Biochemist: The target is a transcriptional regulator, and this site mixes leucine-rich helical surface with charged side chains. How does an antibody Fv cover the greasy parts while satisfying the charges?

The target: MTLTDASRHPFSDHPHAPASTCSAEHPESTVIRDVLSRLGDKWSLLVIGLLHDRSLRFTELQRRIDGISHRMLTQTLRSLERDGLVSRTSYPEIPPRVEYAATPLGRSLAEPVLGLVGWAAEHHAEIDAAREAYDGA

The starting design: VH: QVQLVQSGSELKKPGASVKVSCKASGYNLNNVLIHWVRQAPGQGLEWMGWILWGPEITTYADDFKGRFVFSLDTSVSTAYLQISSLKAEDTAVYYCARVDNKTKRFGYWGQGTLVTVSS VL: DIVMTQSPLSLPVTPGEPASISCKSSQSLPSDELANYLFAWYLQKPGQSPQLLIYWASNRASGVPDRFSGSGSGTDFTLKISRVEAEDVGVYYCKQQNFRVAFGQGTKLEIK

Computed backbone of the complex, before any changes:
Amino acid sequence: MTLTDASRHPFSDHPHAPASTCSAEHPESTVIRDVLSRLGDKWSLLVIGLLHDRSLRFTELQRRIDGISHRMLTQTLRSLERDGLVSRTSYPEIPPRVEYAATPLGRSLAEPVLGLVGWAAEHHAEIDAAREAYDGA
Amino acid sequence: QVQLVQSGSELKKPGASVKVSCKASGYNLNNVLIHWVRQAPGQGLEWMGWILWGPEITTYADDFKGRFVFSLDTSVSTAYLQISSLKAEDTAVYYCARVDNKTKRFGYWGQGTLVTVSS
Amino acid sequence: DIVMTQSPLSLPVTPGEPASISCKSSQSLPSDELANYLFAWYLQKPGQSPQLLIYWASNRASGVPDRFSGSGSGTDFTLKISRVEAEDVGVYYCKQQNFRVAFGQGTKLEIK
Repeated sequence: MTLTDASRHPFSDHPHAPASTCSAEHPESTVIRDVLSRLGDKWSLLVIGLLHDRSLRFTELQRRIDGISHRMLTQTLRSLERDGLVSRTSYPEIPPRVEYAATPLGRSLAEPVLGLVGWAAEHHAEIDAAREAYDGA
Repeated sequence: QVQLVQSGSELKKPGASVKVSCKASGYNLNNVLIHWVRQAPGQGLEWMGWILWGPEITTYADDFKGRFVFSLDTSVSTAYLQISSLKAEDTAVYYCARVDNKTKRFGYWGQGTLVTVSS
Repeated sequence: DIVMTQSPLSLPVTPGEPASISCKSSQSLPSDELANYLFAWYLQKPGQSPQLLIYWASNRASGVPDRFSGSGSGTDFTLKISRVEAEDVGVYYCKQQNFRVAFGQGTKLEIK
């Protein structure tokens, strides 16, 4: 019952909201971790990097991403669509032409992705050398 | 040793297209960035962007989004710069360049390709 | 984007005399060490492609004479030539790079 308790309660201390039955708050660190977890694989980053400035068909994406299977690319595109980062457009041709592109939200992610891609291209040999040194120790 | 050899000069009319080639020779080019740099007559160097060898992920400087397209043909170890809807202001020497692994700076430059756009 | 501002833009020099070129980056980086790592000087001799002169702000590229020296502090970088020779004529460019690249406007060094 001290006065110090009042000074610690201005706006953030909310006693027992019925969060267990309605909703639970997510701390910002959990939100950031969830986003990074979904985007932290090489396929998602490569797809974003390819689509940020162009539309591509599925087979073009697969050809450009060495080692990706049809199943993995399908799964990656669905996940990126679900996150609102990639859109799929079907054009009324015979047969229909389907293309993928980054959404405005997906394009807003392009700068950090291109930074990481560029960094990796410049420094992968140094990383490989460090890994060899560690493994030989 | 890495070497970049570019296609010869081009004379084009406004509205046409041009495709400059940059043949890369040397070791493994996987995961190498090829940069493009423009130099208009009597002017300084302008960075245009890069393309990643392999997947062809691209980045363009703001002034070069649109009519300028980077591409690769890995079967002949060649990078391309295509410029569409040519304007007189596109008259320039176009260089390809790549980073030297030791210095991490542009240590390898093509000899340049002059593109002249005139009516 | 990064803007690199060189001065002077024209530099007439008597052979044998020193020369100095300044370059300022619009980008403020967390440390001088990082700023220096990202910084380089190039020389474009008449009729040639640019060639790397100084990398990491102060390291001479292979074959560059020791009369060339570079230094950097934060956003301010300097290239010095202790004694200009006729072969030093050309345009000098500063550059700073992350995954995007910026060149200075160039400094034309001429023998007067």

Structural biologist: All the structures and outcomes here are computed predictions, untested by experiment. Numbering is sequential along each chain. Binder residues are marked heavy or light, and all others are the target's. Each variant is made from, and compared with, the best so far: the working design.

Biochemist: Is heavy L33Y + light R100L likely to hurt the interaction?

Structural biologist: Yes, it is predicted to hurt badly. Heavy Leu33 rests against Ala121, and light Arg100 forms a salt bridge with Glu111. Leucine cannot keep that bridge, but the variant has no reliable pose, and either mutation could be responsible.

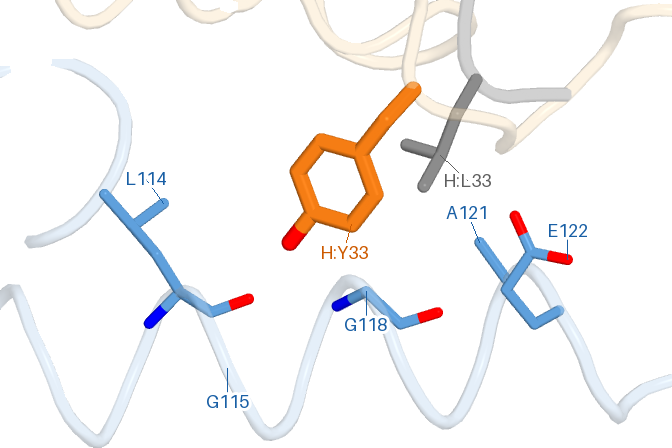
Heavy L33Y near target Gly118, Ala121 and Glu122, with the old side chain gray, the new one orange and target residues blue. Dashes in these pictures mark polar contacts in a single prediction; only those that persist from model to model count as bonds in the text.

Biochemist: Does light Q97R outperform the working design?

Structural biologist: No, it is predicted to underperform. Light Gln97 hydrogen-bonds to Glu122, whereas arginine only grazes Glu111. Heavy Glu56 also loses its salt bridge with Arg64, suggesting a wider disturbance.

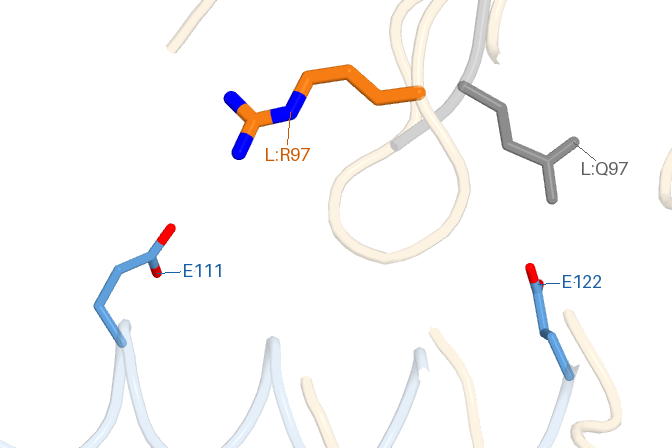
Light Q97R with target Glu111 and Glu122.

Biochemist: Is heavy P55E + heavy E56Y + heavy V99W + light F99L a gain, a loss or neutral?

Structural biologist: A large predicted loss, with no dependable pose. It removes the heavy Glu56 charge that pairs with Arg64 and the light Phe99 ring lying on Glu111, Leu114 and Gly115, though the mutations' effects cannot be separated.

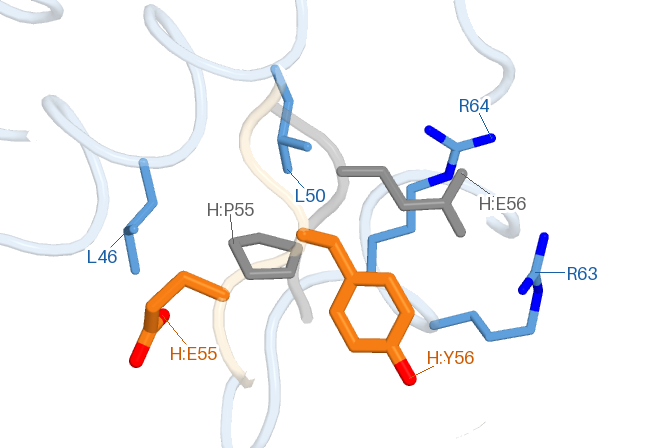
Heavy E56Y and P55E with target Leu46, Leu50, Arg63 and Arg64.

Biochemist: Would heavy P55V + light N98K hurt binding?

Structural biologist: No, it is expected to help, and it becomes the working design. Heavy Pro55 only brushes Leu50 and Arg64, while valine settles against Leu50. Light position 98 makes no lasting contact either way, and light Gln97 loses its bond to Glu122. Better hydrophobic packing is a plausible cause, though neither mutation is tried alone.

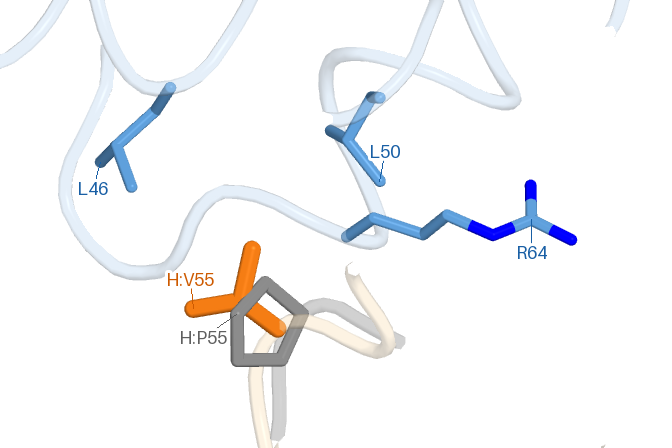
Heavy P55V with target Leu46, Leu50 and Arg64.

Biochemist: Does light F99H bind better than that?

Structural biologist: No, they perform alike in the predictions, so it is not kept. Histidine preserves the packing on Leu114 and Gly115 and hydrogen-bonds to Glu111. Either flat ring seems to suit this surface.

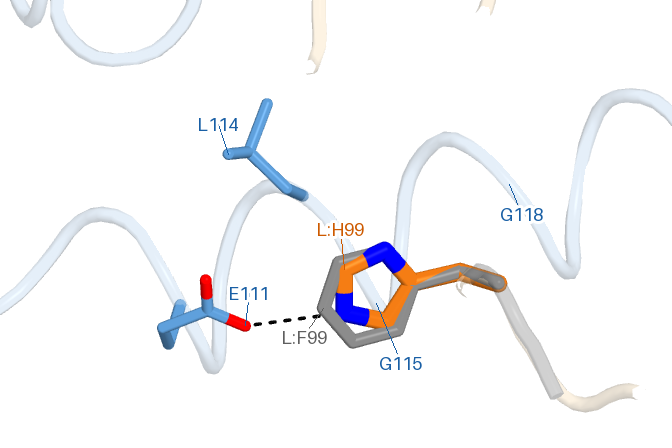
Light F99H with target Glu111, Leu114, Gly115 and Gly118.

Biochemist: How would you label heavy R105Y + light F99H?

Structural biologist: Neutral, as modelled, and not carried forward. The histidine behaves as before, while replacing heavy Arg105 gives up a salt bridge with Glu122. Since light F99H alone is also neutral, that bridge appears dispensable.

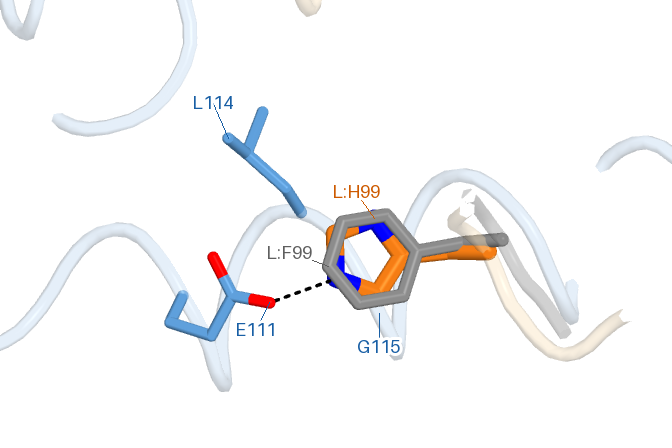
Light F99H with target Glu111, Leu114 and Gly115.

Biochemist: Is heavy I57F + heavy T58H likely to weaken the interaction?

Structural biologist: Yes, severely by prediction, leaving no trustworthy pose. Heavy Ile57 nestles among Leu46, Gly49, Leu50 and Val117. Heavy Thr58 hydrogen-bonds to Asp53 and Arg54 and makes a backbone bond to His52. Bulkier rings may disrupt either arrangement.

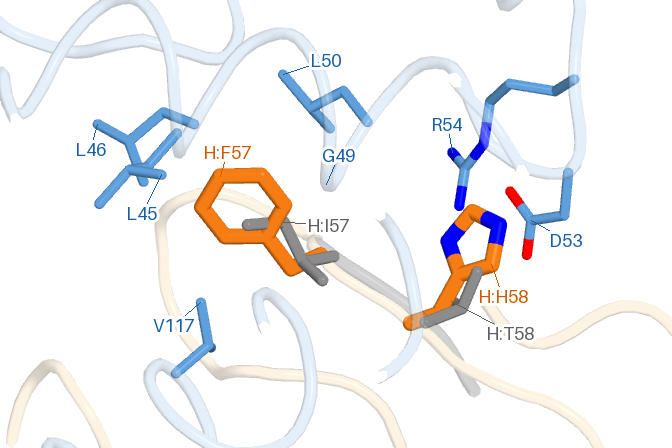
Heavy I57F and T58H laid onto the working design's pose, with target Leu46, Leu50, Asp53 and Arg54.

Biochemist: Does heavy N31E + heavy W50M + heavy V55F + light R100H outperform the working design?

Structural biologist: No, its predicted binding is far worse. The replaced residues contact His124, Val117, Leu50 and Glu111, respectively. With all of them altered and no credible pose, the cause stays open.

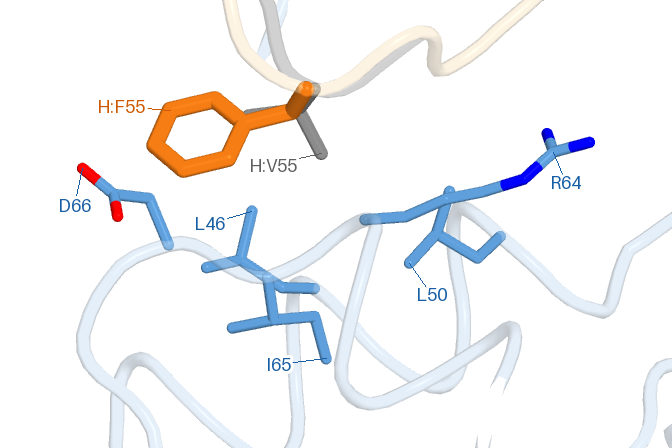
Heavy V55F with target Leu46, Leu50 and Arg64.

Biochemist: Gain, loss or neutral for heavy W50K + light F99S?

Structural biologist: A large computed loss, and the binder cannot be placed with confidence. Heavy Trp50 covers Val117, and light Phe99 lies along the same helix. Trading both aromatics for polar side chains probably strips away hydrophobic contact.

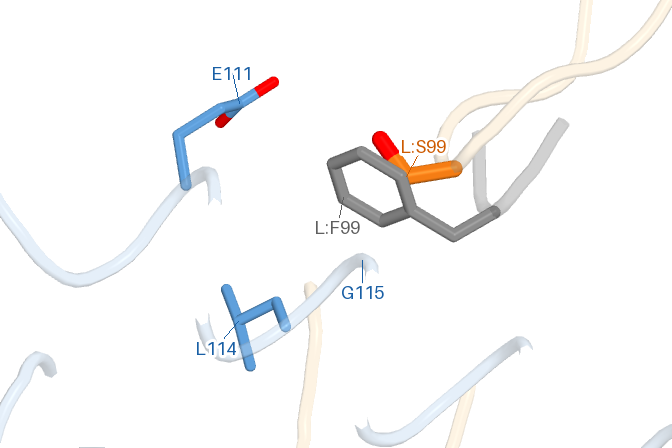
Light F99S laid onto the working design's pose, with target Glu111, Leu114 and Gly115.

Biochemist: Would heavy I57Y + light F99I hurt?

Structural biologist: Yes, it is expected to hurt greatly, again without a reliable pose. Tyrosine may be too large for the space heavy Ile57 fills beside Gly49, but light position 99 loses its ring at the same time.

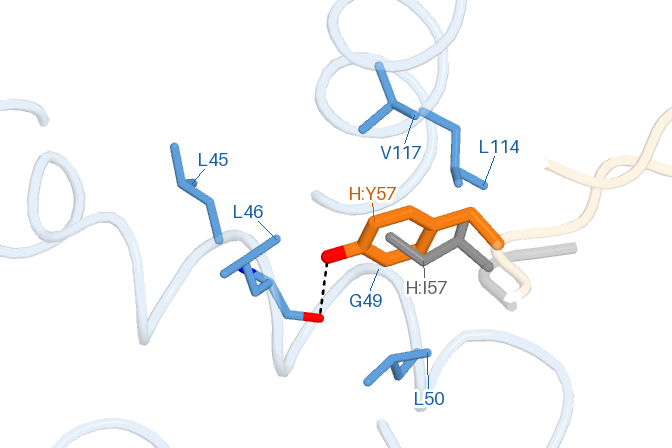
Heavy I57Y with target Leu46, Gly49, Leu50 and Val117.

Biochemist: Does heavy T59M outperform the working design?

Structural biologist: Yes, it is predicted to, and it is carried forward. Both side chains touch Leu114, but methionine is longer and more hydrophobic, so it probably covers that leucine better. Heavy Trp50 now reaches Leu114 too.

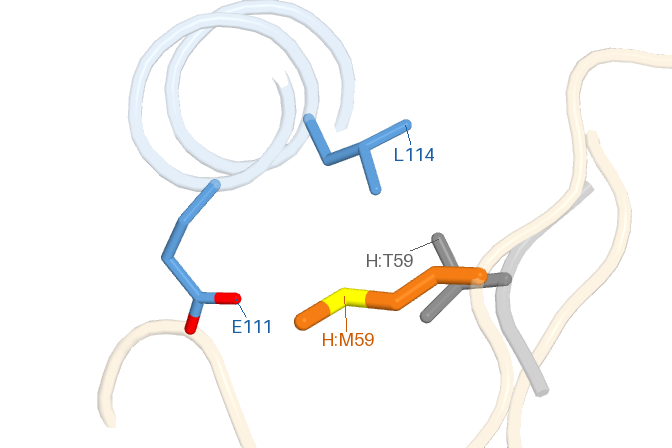
Heavy T59M with target Glu111 and Leu114.

Biochemist: What label fits heavy V55I + heavy R105Q + light L38N + light Q97K?

Structural biologist: A predicted gain, and all four are kept. With its extra carbon, heavy Ile55 reaches Leu46 as well as Leu50. The salt bridge with Glu122 passes from heavy Arg105 to light Lys97, while light position 38 has no steady contact before or after. The packing or the new bridge could explain the gain, but neither is isolated.

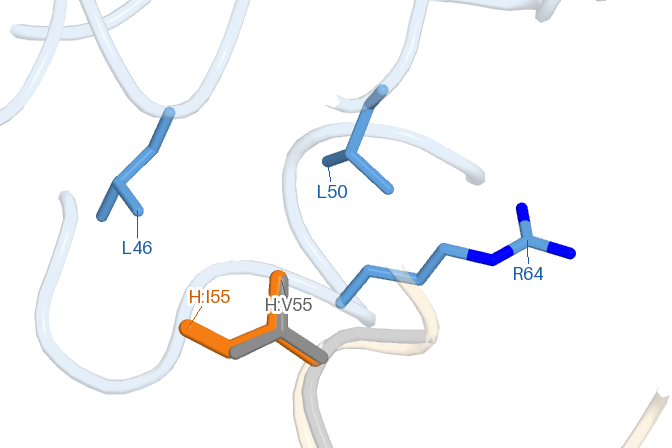
Heavy V55I with target Leu46, Leu50 and Arg64.

Biochemist: Is light Y37E likely to hurt the interaction?

Structural biologist: No, predicted binding stays about the same, and the tyrosine is retained. Light Tyr37 leans on His123, whereas glutamate finds no stable partner, so that contact seems to contribute little.

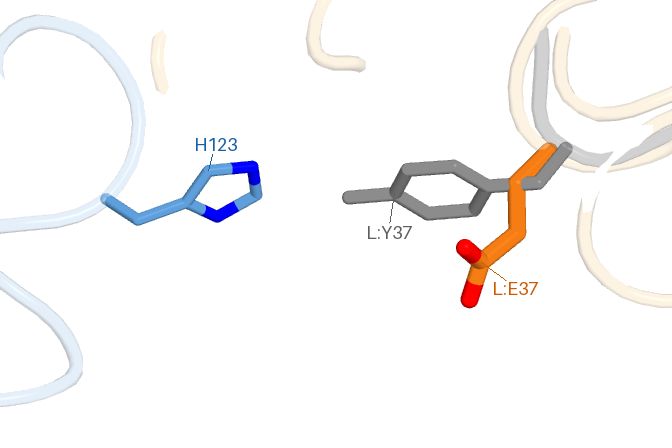
Light Y37E with target His123.

Biochemist: Does heavy I55V + heavy I57L + heavy K104R + light F99Q beat the working design?

Structural biologist: No, it falls far short in the predictions. Heavy positions 55 and 57 both lose Leu46, and light Gln99 keeps only Gly115. Heavy Arg104 still pairs with Glu126 but lacks lysine's bond to the Glu122 backbone. Hydrogen bonds to Arg54 also disappear, so the damage may be spread out.

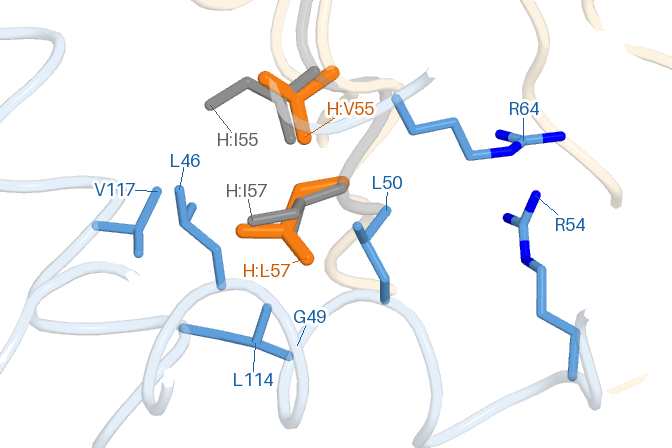
Heavy I57L and I55V with target Leu46, Gly49, Leu50 and Val117.

Biochemist: Is heavy I57D a gain, a loss or neutral?

Structural biologist: A large modelled loss. Aspartate touches Gly49 and Leu114 but gives up Leu46, Leu50 and Val117, and heavy Thr58 loses its backbone bond to His52. A carboxylate among nonpolar residues probably sheds water with little in return.

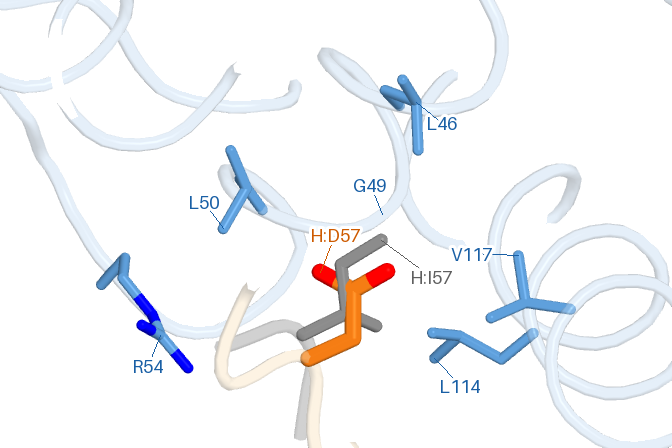
Heavy I57D with target Leu46, Gly49, Leu50, Leu114 and Val117.

Biochemist: Would heavy I57R hurt binding?

Structural biologist: Yes, the predicted harm is severe, and no convincing pose emerges. Arginine is long and charged where isoleucine fits compactly against the leucines. Since both charges fare badly, this spot seems to need a nonpolar side chain.

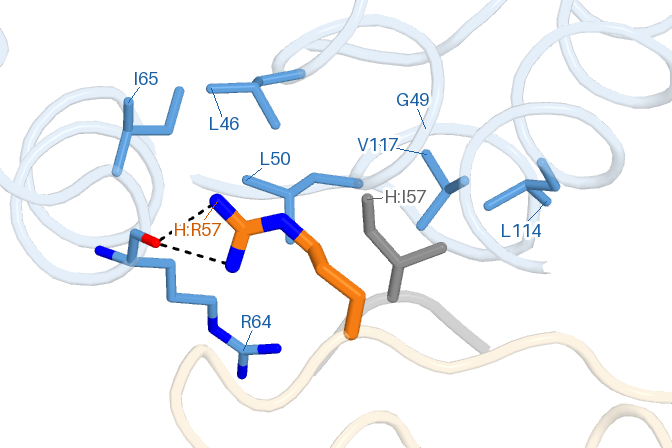
Heavy I57R with target Leu46, Leu50, Arg64 and Val117.

Biochemist: Does heavy E56Y outperform the working design?

Structural biologist: No, it is predicted to underperform by a wide margin. Tyrosine lies against Arg64, but the salt bridge is gone, as is the backbone hydrogen bond to Arg54. Packing apparently cannot replace those polar links.

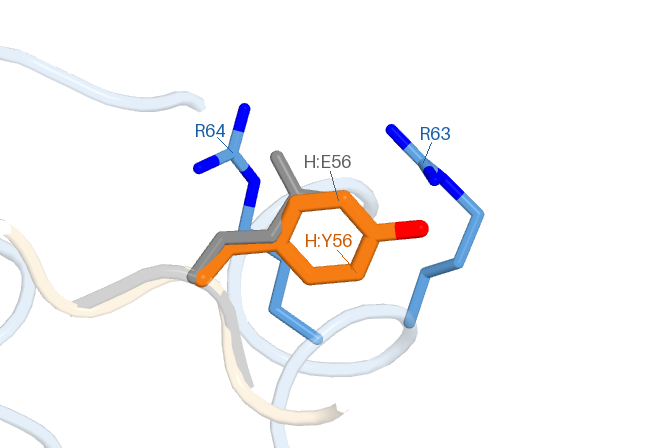
Heavy E56Y with target Arg63 and Arg64.

Biochemist: Which design comes out best overall?

Structural biologist: The one carrying heavy P55I + T59M + R105Q and light L38N + Q97K + N98K. It is predicted to bind far better than the start, with a confidently modelled interface.

Its sequence: VH: QVQLVQSGSELKKPGASVKVSCKASGYNLNNVLIHWVRQAPGQGLEWMGWILWGIEITMYADDFKGRFVFSLDTSVSTAYLQISSLKAEDTAVYYCARVDNKTKQFGYWGQGTLVTVSS VL: DIVMTQSPLSLPVTPGEPASISCKSSQSLPSDELANYNFAWYLQKPGQSPQLLIYWASNRASGVPDRFSGSGSGTDFTLKISRVEAEDVGVYYCKQKKFRVAFGQGTKLEIK

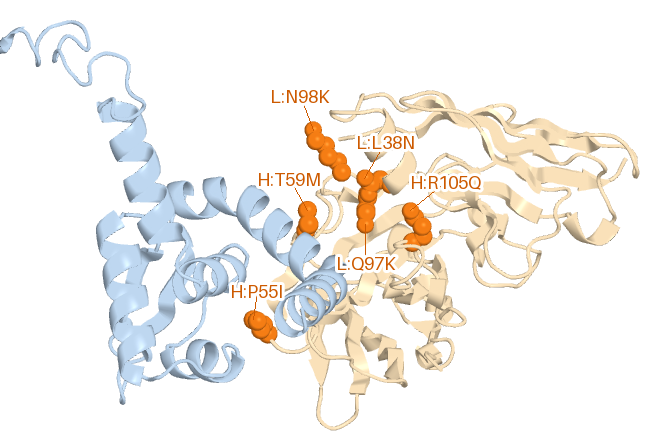
The final complex, with the target pale blue, the binder pale orange and side chains that differ from the start as orange spheres.

Biochemist: So what does this target want from a binder?

Structural biologist: The predictions favor an interface built around the second heavy-chain loop. Heavy Ile57 sits among Leu46, Gly49, Leu50 and Val117, a branched aliphatic residue at heavy 55 extends that packing, and heavy Met59 and Trp50 cover Leu114. Alongside, they favor acidic heavy Glu56 facing Arg64, with heavy Thr58 hydrogen-bonding to the neighboring target loop.

At light 99, either phenylalanine or histidine serves. The best design also meets Glu111, Glu122 and Glu126 with light Arg100, light Lys97 and heavy Lys104, although their separate contributions are unresolved. Positive charge alone seems insufficient, since arginine at light 97 fares worse in the starting design.

Above all, avoid a charge at heavy 57 or trading away the heavy 56 carboxylate. Rings at heavy 57 and replacements for heavy Trp50 also look risky, though they appear only alongside other mutations.